# Design review of a minibinder against universal stress protein UspA

The site on UspA, a universal stress protein from Micrococcales, posed a mixed chemical problem. It presented a strand whose backbone needed hydrogen-bond partners, nonpolar side chains that needed covering, and charged groups nearby. The starting binder, 72 residues long, met it with its second strand, its third helix and its N-terminal loop.

Target sequence: MTSTPPARVIAAVDGSESSIKALRTAAEYAATLQGELLIITCWKAPDFYTGAIAGDAEIFRTEAAQQQEAAIERAFPGGCPVTATRRITHGRPAPALVAASKNAQLLVLGTRGHGEFAALILGSVSLECLTHAHCPVLTVRVSSQS

Starting binder sequence: MKKKDLKKLVVEFDEDGDYIELYVPKESYKELKKEFPSIVKEGDDAPNFMKESDYEKAREIIKKFLKKRKKQ

The two are predicted to dock like this:
């Protein structure tokens, strides 16, 4: 009874429409499980960036945090309906999401959609997560309809 | 790194007509197919368009599955 940790649902957020939908979907399932939401956004300095001090890269982390906050406000104009933890992680998204999935009940990802019947191209992040995640993965496709 | 044995469940559209797809471990897929045969489909990678795509029914099946996993 007391040895069961609260359920955790992960949403990967990069500000895209599909990631906003994924975020809303993740919150709904977290609420259903009486659990918590973990919101992950990743950042990395461009390869050409040669900042003289390690702190110089902080601008990219700050931009990612601002992007995440904006996405959360878009997803939940009235406030997030569940307990949510925000995480800004340095590095490539797929390894971070796979690692986080070890302690999650569900990983929710947005995928790009181009139309009702168009072939949906899975991004490299989605494919790597579907291949290596340690929990079920729910994908949300935003289909374009006129 | 080893691939997980994930199997696709195609759970058709939500109330906005967007698609949701759940991928589960192979072991869980066999249980879901047995317990919820009307929504669990085997087939090609293309989405199945179910005439009875009752969004609430599909979401309830997903919720029940996740709750069973939580208790483990």
């Amino acid at each position: 009874m007391t040895s069961t940790p609260p359920a955790r649902v992960i949403a990967a957020v990069d500000g895209s429409e599909s990631s906003i939908k994924a975020l809303r979907t993740a919150a709904e399932y977290a609420a259903t499980l009486q659990g918590e939401l973990l919101i992950i956004t990743c950042w990395k300095a461009p390869d050409f960036y040669t900042g003289a001090i390690a702190g110089d890269a902080e601008i990219f982390r700050t931009e990612a945090a601002q992007q995440q906050e904006a996405a959360i406000e878009r997803a939940f104009p009235g406030g997030c309906p569940v307990t949510a933890t925000r995480r800004i992680t340095h590095g490539r998204p797929a390894p971070a999401l796979v690692a986080a999935s070890k302690n999650a009940q569900l990983l929710v990802l947005g995928t790009r959609g181009h139309g009702e019947f168009a072939a949906l191209i899975l991004g490299s992040v989605s494919l790597e997560c579907l291949t290596h995640a340690h929990c079920p993965v729910l994908t949300v496709r935003v289909s374009s309809q006129s | 790194m080893k691939k997980k044995d994930l199997k696709k469940l195609v759970v058709e559209f939500d109330e906005d007509g967007d698609y949701i797809e759940l991928y589960v471990p192979k072991e869980s897929y066999k249980e879901l197919k047995k317990e919820f045969p009307s929504i669990v489909k085997e087939g090609d990678d293309a989405p199945n368009f179910m005439k009875e795509s009752d969004y609430e029914k599909a979401r309830e099946i997903i919720k029940k599955f996740l709750k069973k996993r939580k208790k483990q």

All structures were modelled, and every effect on binding came from computation rather than experiment.

Candidate 1. Judged against the starting design, the Glu21→Asn variant's predicted hold on the target was firmer. In the binder's second strand, Glu21 had made a backbone hydrogen bond with target Thr139 and a salt bridge with target Arg141. Asparagine kept the backbone bond and gave up the salt bridge. That ion pair was apparently dispensable, and a shorter, neutral amide may have sat more comfortably beside the paired strands. The edit was carried forward.

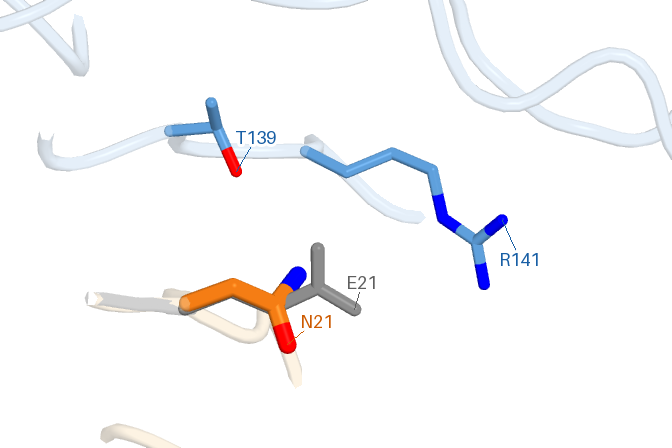
Glu21→Asn is shown with the old side chain in gray, the new one in orange, and target Thr139 and Arg141 in blue. In every panel, a dashed line is a polar contact in that particular model; the text goes by what most predictions agree on, which may be fewer bonds.

Candidate 2. For the variant with Leu6→Ile, Leu22→Val and Tyr23→Asp, the interface was predicted to bind far worse than that of the running best. Binder Leu6, in the N-terminal loop, and Tyr23, in the second strand, had both rested on target Leu130, while binder Leu22 covered target Leu138. The variant could not be placed reliably, so its contacts were unknown. Shrinking the strand's side chains and bringing a carboxylate toward nonpolar surface were plausible causes, though no edit was isolated. All three were dropped.

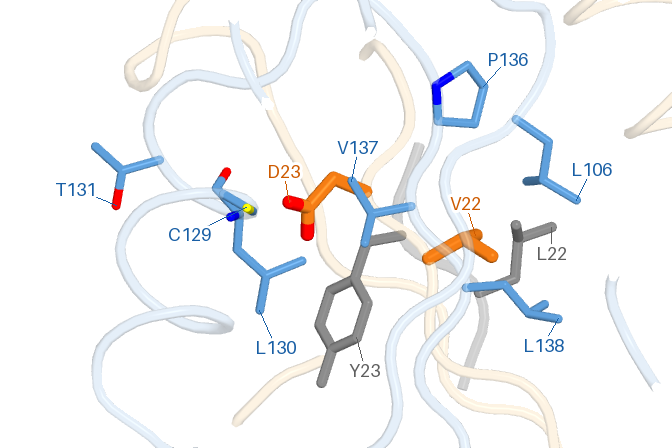
Tyr23→Asp and Leu22→Val are laid onto the earlier design's pose, near target Leu130, Val137 and Leu138.

Candidate 3. As far as predicted binding went, Leu66→Ile was detrimental. Leu66, on the binder's third helix, had nestled against target Tyr29, Leu33 and Leu106, and with isoleucine no dependable complex emerged. The two side chains have the same size and similar hydrophobicity, which pointed to shape: isoleucine branches next to the backbone, and may have suited both this patch and the helix less well. Leucine stayed.

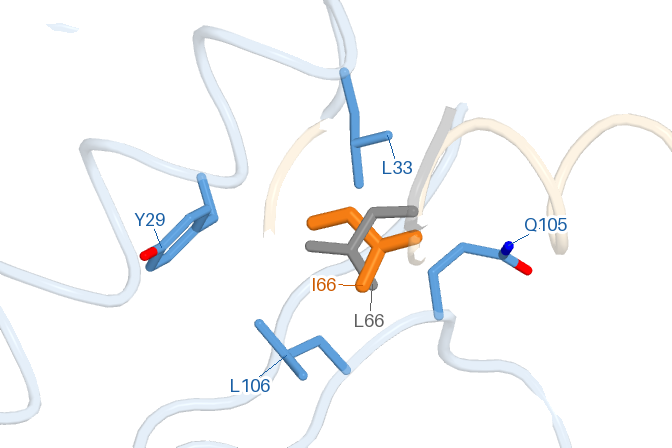
Leu66→Ile is shown with target Tyr29, Leu33, Gln105 and Leu106.

Candidate 4. For the binder carrying Leu6→Trp, Leu22→Tyr and Tyr23→Val, the modelled association was strongly disfavored relative to the running best. The original residues had covered target Leu130, Leu138 and Thr139, and binder Tyr23 had also paired its backbone with target Val137. No trustworthy pose was found for the variant. The larger rings may have crowded the interface, or valine may have fallen short of the surface that tyrosine reached. The edits were discarded.

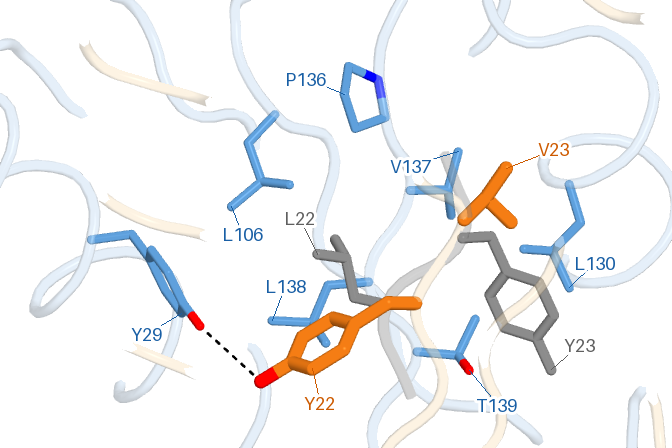
Tyr23→Val and Leu22→Tyr appear beside target Leu130, Val137, Leu138 and Thr139.

Candidate 5. Introduced into the running best, Lys4→Pro was a setback for predicted binding. Lys4, in the binder's N-terminal loop, had made no lasting contact with the target, yet the variant's placement became uncertain. The contacts did not explain this, although proline restricts the backbone and could have altered the loop's path. The edit was not kept.

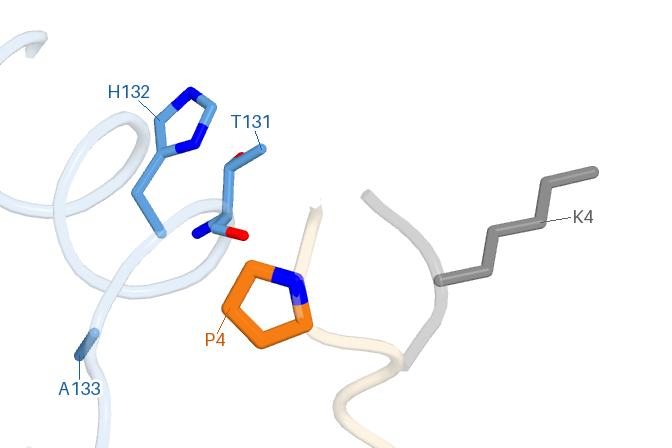
Lys4→Pro is superimposed on the earlier design's pose, beside target Thr131, His132 and Ala133.

Candidate 6. With Leu9→Ala, the computed association with the target seemed to improve greatly. Position 9 lay in the binder's first strand, and neither side chain steadily touched the target, so the effect was presumably indirect. In the resulting model, nearby binder Leu6 made a backbone hydrogen bond with target Leu130 and extended its packing to target Pro136 and Val137. The smaller residue may therefore have let the N-terminal loop settle closer. This candidate became the running best.

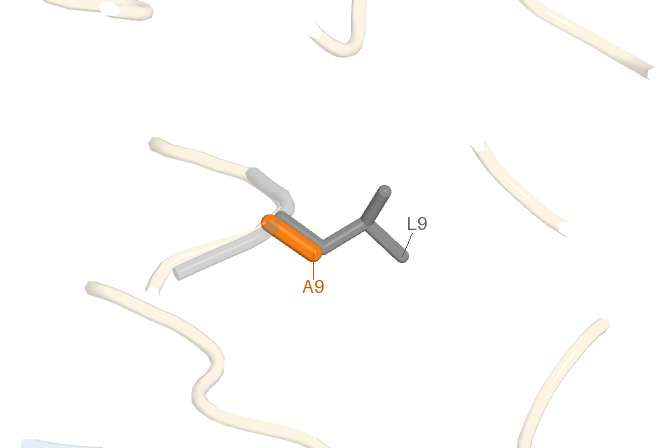
Leu9→Ala is shown with no target residue close enough to be drawn.

Candidate 7. Judged against the running best, the variant with Met1→Phe, Leu6→Lys and Leu22→Ile had a much looser predicted hold. Binder Met1 had only grazed target His132, whereas binder Leu6 lay among target Leu130, Pro136 and Val137, and binder Leu22 met target Leu138. The model gave no reliable arrangement afterward. A charge in the nonpolar seat of Leu6 was a likely cost, but altered branching at position 22 could also have contributed. None of the edits was retained.

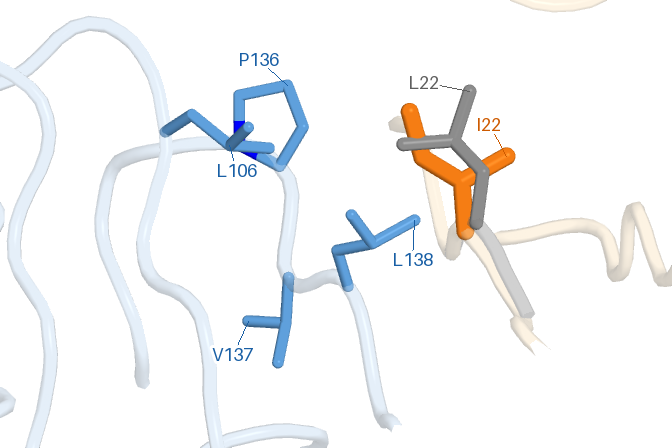
Leu22→Ile is shown with target Leu106, Pro136, Val137 and Leu138.

Candidate 8. For Lys4→Pro, now tried on the binder containing Ala9, the interface was predicted to bind worse. Lysine had brushed target Leu130 and Thr131, and proline lay against target His132 and Ala133 instead. The new packing brought no net benefit, perhaps because it came with a less suitable loop conformation. Lysine remained.

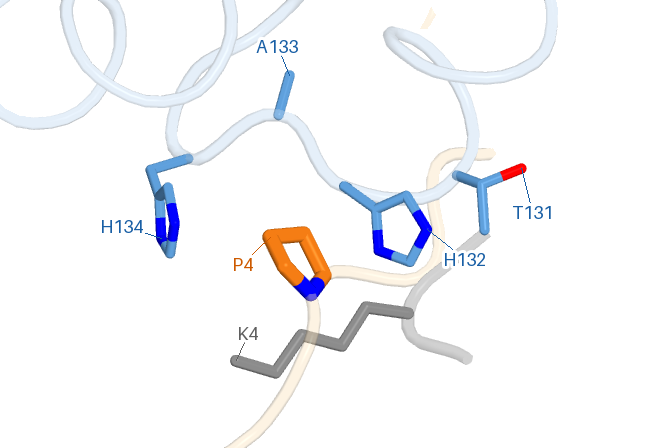
Lys4→Pro appears beside target Thr131, His132, Ala133 and His134.

Candidate 9. As far as modelled binding went, the combination of Ile62→Leu, Phe65→His and Leu66→Phe was highly detrimental. All three sat on the binder's third helix, where Ile62 and Leu66 had shared target Tyr29 and binder Phe65 had covered target Pro136. The variant had no credible docked position. A more polar ring at 65 and a bulkier residue at 66 may have spoiled a close nonpolar fit, although the individual effects could not be separated. The running best was unchanged.

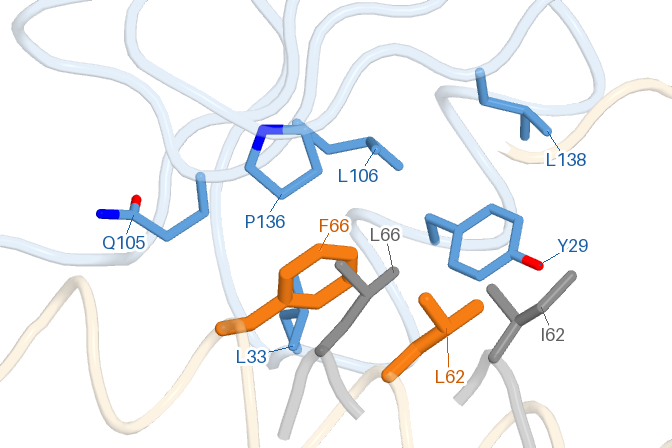
Leu66→Phe and Ile62→Leu are shown near target Tyr29, Leu33, Leu106 and Pro136.

Candidate 10. For the binder carrying Glu12→Arg, Asp16→Val, Leu22→Tyr and Phe65→Met, the predicted association was heavily disfavored relative to the running best. Binder Asp16, in a loop, had formed a salt bridge with target Lys21, and binder Glu12 had skimmed target Tyr29. The other two positions had covered target Leu138 and Pro136. No pose could be trusted afterward. Valine could not have kept the ion pair, and the nonpolar packing may have suffered as well. The set was rejected.

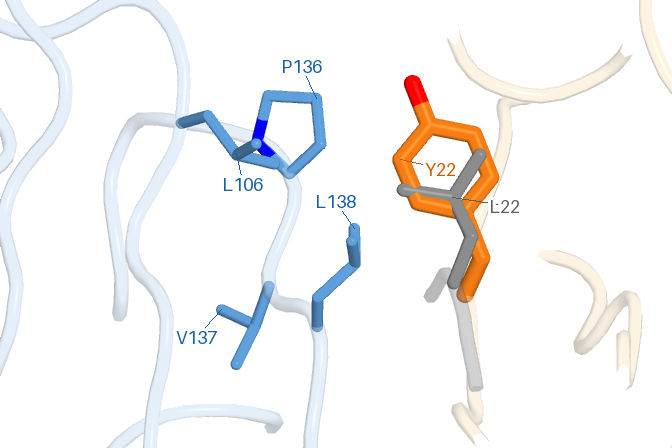
Leu22→Tyr is shown with target Leu106, Pro136, Val137 and Leu138.

Candidate 11. Introduced together, Tyr19→Val, Ile20→Tyr, Lys57→Glu and Lys70→Phe were an improvement for predicted binding. In the binder's second strand, Val19 kept the backbone bond to target Arg141 and also leaned against that residue. Binder Tyr20 reached target Thr25 and Val140 as well as Leu138, which isoleucine had already touched. On the third helix, binder Lys70 had contacted target Ala7 and Leu33, hydrogen-bonding to the latter's backbone; phenylalanine lay against target Pro6, Ala7 and Gln105. Binder position 57 made no steady contact either way. Broader packing probably drove the gain, though no single edit could be credited. All four were carried forward.

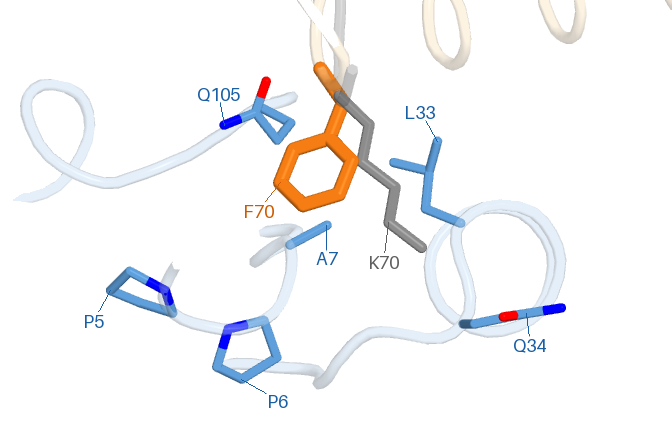
Lys70→Phe is shown near target Pro6, Ala7, Leu33 and Gln105.

Candidate 12. With Lys30→Glu, the computed association seemed to hold at about the level of the running best. This position in the binder's first helix had no persistent target contact before or after, which probably explained why reversing its charge mattered so little. The edit was not adopted.

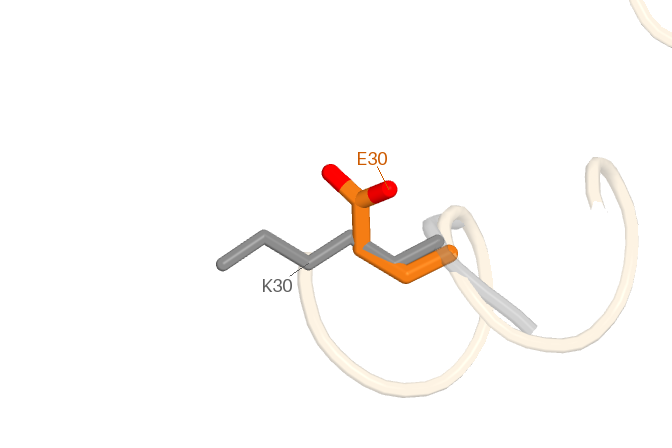
Lys30→Glu is shown without target residues, none being near enough to draw.

Candidate 13. Judged against the running best, the predicted hold of the variant with Lys4→Pro, Phe36→His and Ile62→Val was neither firmer nor looser. By this stage binder Lys4 made a backbone hydrogen bond with target Thr131 and touched target His132 and His134. Proline met target Leu127 and Leu130 instead, and binder Lys3 lost its contact with target Thr131. Binder Val62 still reached target Tyr29, while binder position 36 stayed out of steady contact. The loop's new packing may have offset its losses, or the companion edits may have compensated. The running best stood.

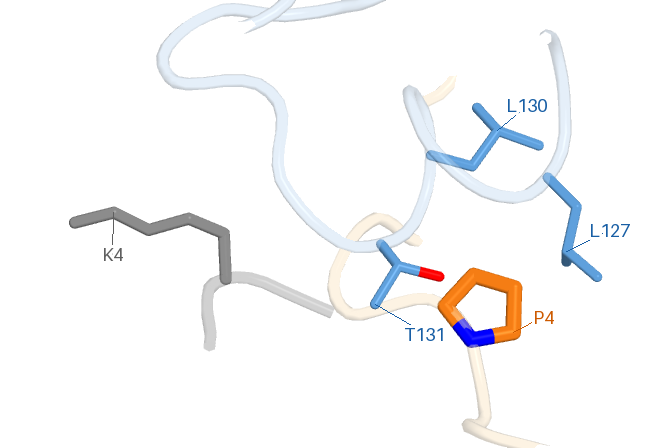
Lys4→Pro is shown with the old binder laid onto the new pose, near target Leu127, Leu130 and Thr131.

Candidate 14. For the variant with Leu22→Met, Val24→Tyr, Arg59→Lys and Phe70→Trp, the interface was predicted to bind far worse. In the binder's strand, Leu22 had covered target Leu138 and binder Val24 had lightly touched target Pro136. In its helix, Arg59 had paired with target Glu28, and binder Phe70 had rested on target Pro6, Ala7 and Gln105. The variant's position was unresolved. Added bulk on both strand and helix may have prevented them from seating together. These edits were dropped.

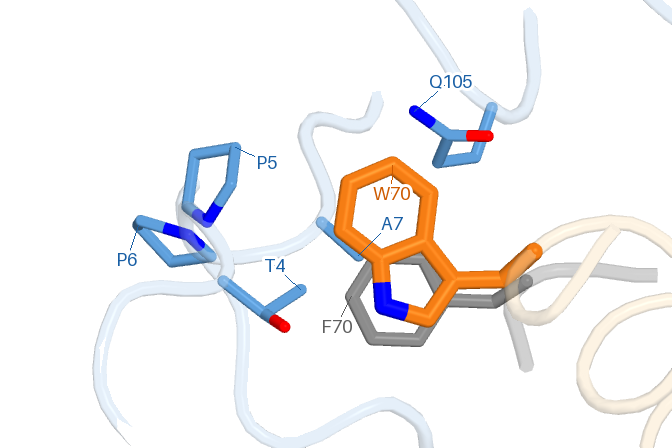
Phe70→Trp appears beside target Pro5, Pro6, Ala7 and Gln105.

Candidate 15. As far as expected binding went, Lys2→Asn, Glu12→Gln, Leu22→Arg and Tyr23→Asn were together severely detrimental. Binder Lys2 and Glu12 had made only glancing contacts, whereas binder Leu22 and Tyr23 had covered target Leu138, Leu130 and Thr139. No convincing complex was obtained. Putting charged and polar groups over largely nonpolar surface was the likeliest cause, though it was not tested separately. Nothing was carried forward.

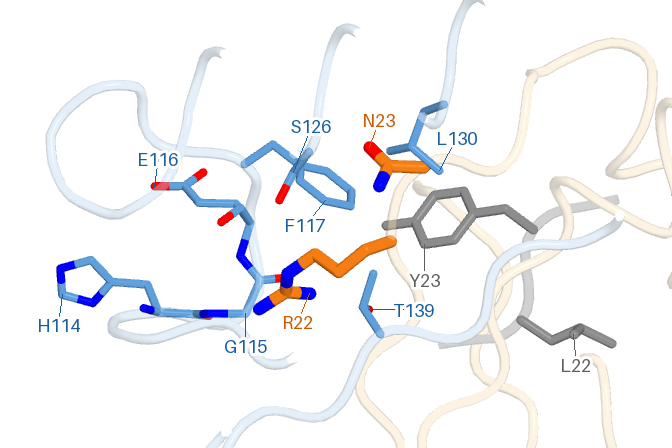
Tyr23→Asn and Leu22→Arg are laid onto the earlier design's pose, with target His114, Phe117, Leu130 and Thr139 among the residues drawn.

Candidate 16. For the binder carrying Phe13→Lys, Phe36→His and Lys67→Ile, the modelled association was favored over the running best. Binder positions 13, in the first strand, and 36, in a loop, had no steady target contact in either design. On the third helix, binder Ile67 rested on target Thr32 as lysine had. Meanwhile, binder Arg59 lost its salt bridge with target Glu28, and binder Lys63 left target Tyr29. Isoleucine may have offered threonine a better nonpolar partner, but the contacts did not clearly account for the gain. All three edits were kept.

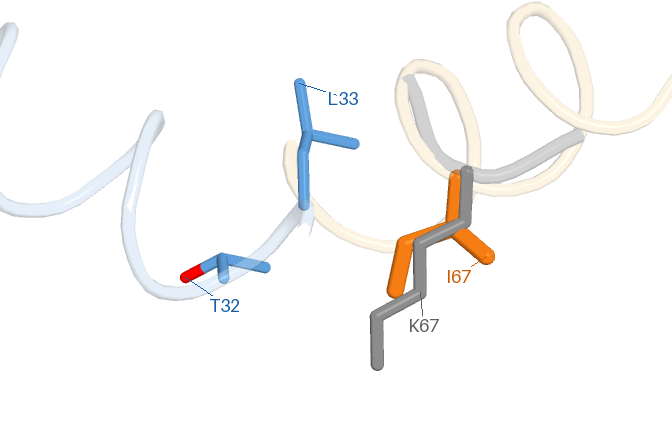
Lys67→Ile is shown with target Thr32 and Leu33.

Candidate 16 was the best design overall, with a confidently modelled interface and far better predicted binding than the start. It combined Leu9→Ala, Phe13→Lys, Tyr19→Val, Ile20→Tyr, Glu21→Asn, Phe36→His, Lys57→Glu, Lys67→Ile and Lys70→Phe.

Final binder sequence: MKKKDLKKAVVEKDEDGDVYNLYVPKESYKELKKEHPSIVKEGDDAPNFMKESDYEEAREIIKKFLIKRFKQ

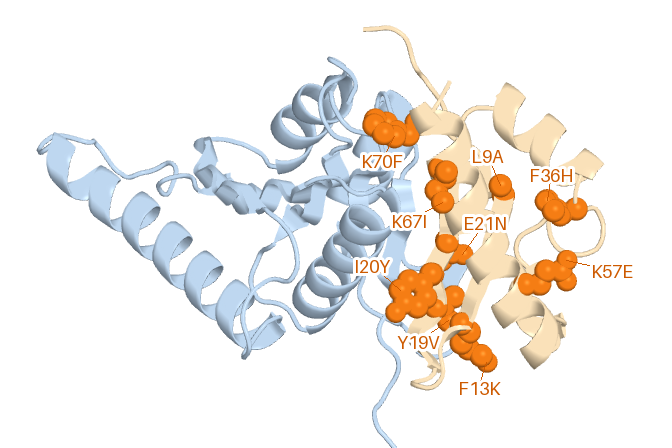
The whole final complex is shown with the target in pale blue, the binder in pale orange, and side chains that differ from the start as orange spheres.

The predictions favored a binder whose strand paired, through the backbone at positions 19, 21 and 23, with target Arg141, Thr139 and Val137. On that binder strand they favored asparagine over glutamate at 21, with Val19, Tyr20, Leu22 and Tyr23 supplying the packing. Binder Leu6 anchored the N-terminal loop at target Leu130, apparently helped by a small residue at binder position 9. Binder Asp14, Asp16 and Asp18 complemented target Lys21, whereas salt bridges to target Arg141 and Glu28 appeared expendable.

On the binder's third helix, the predictions favored a nonpolar face: Ile62 and Leu66 against target Tyr29, binder Phe65 against target Pro136, binder Ile67 against target Thr32, and binder Phe70 against target Pro6 and Ala7. The last two were supported only as parts of combined edits.

The predictions argued against isoleucine at binder position 66, and against proline at 4, which at best broke even alongside other edits. Every candidate that replaced binder Leu22 was predicted to bind far worse, as was every one that replaced Leu6, Tyr23 or Phe65. Those changes never came alone, so the evidence favored preserving that nonpolar group as a whole, in shape as well as in chemistry.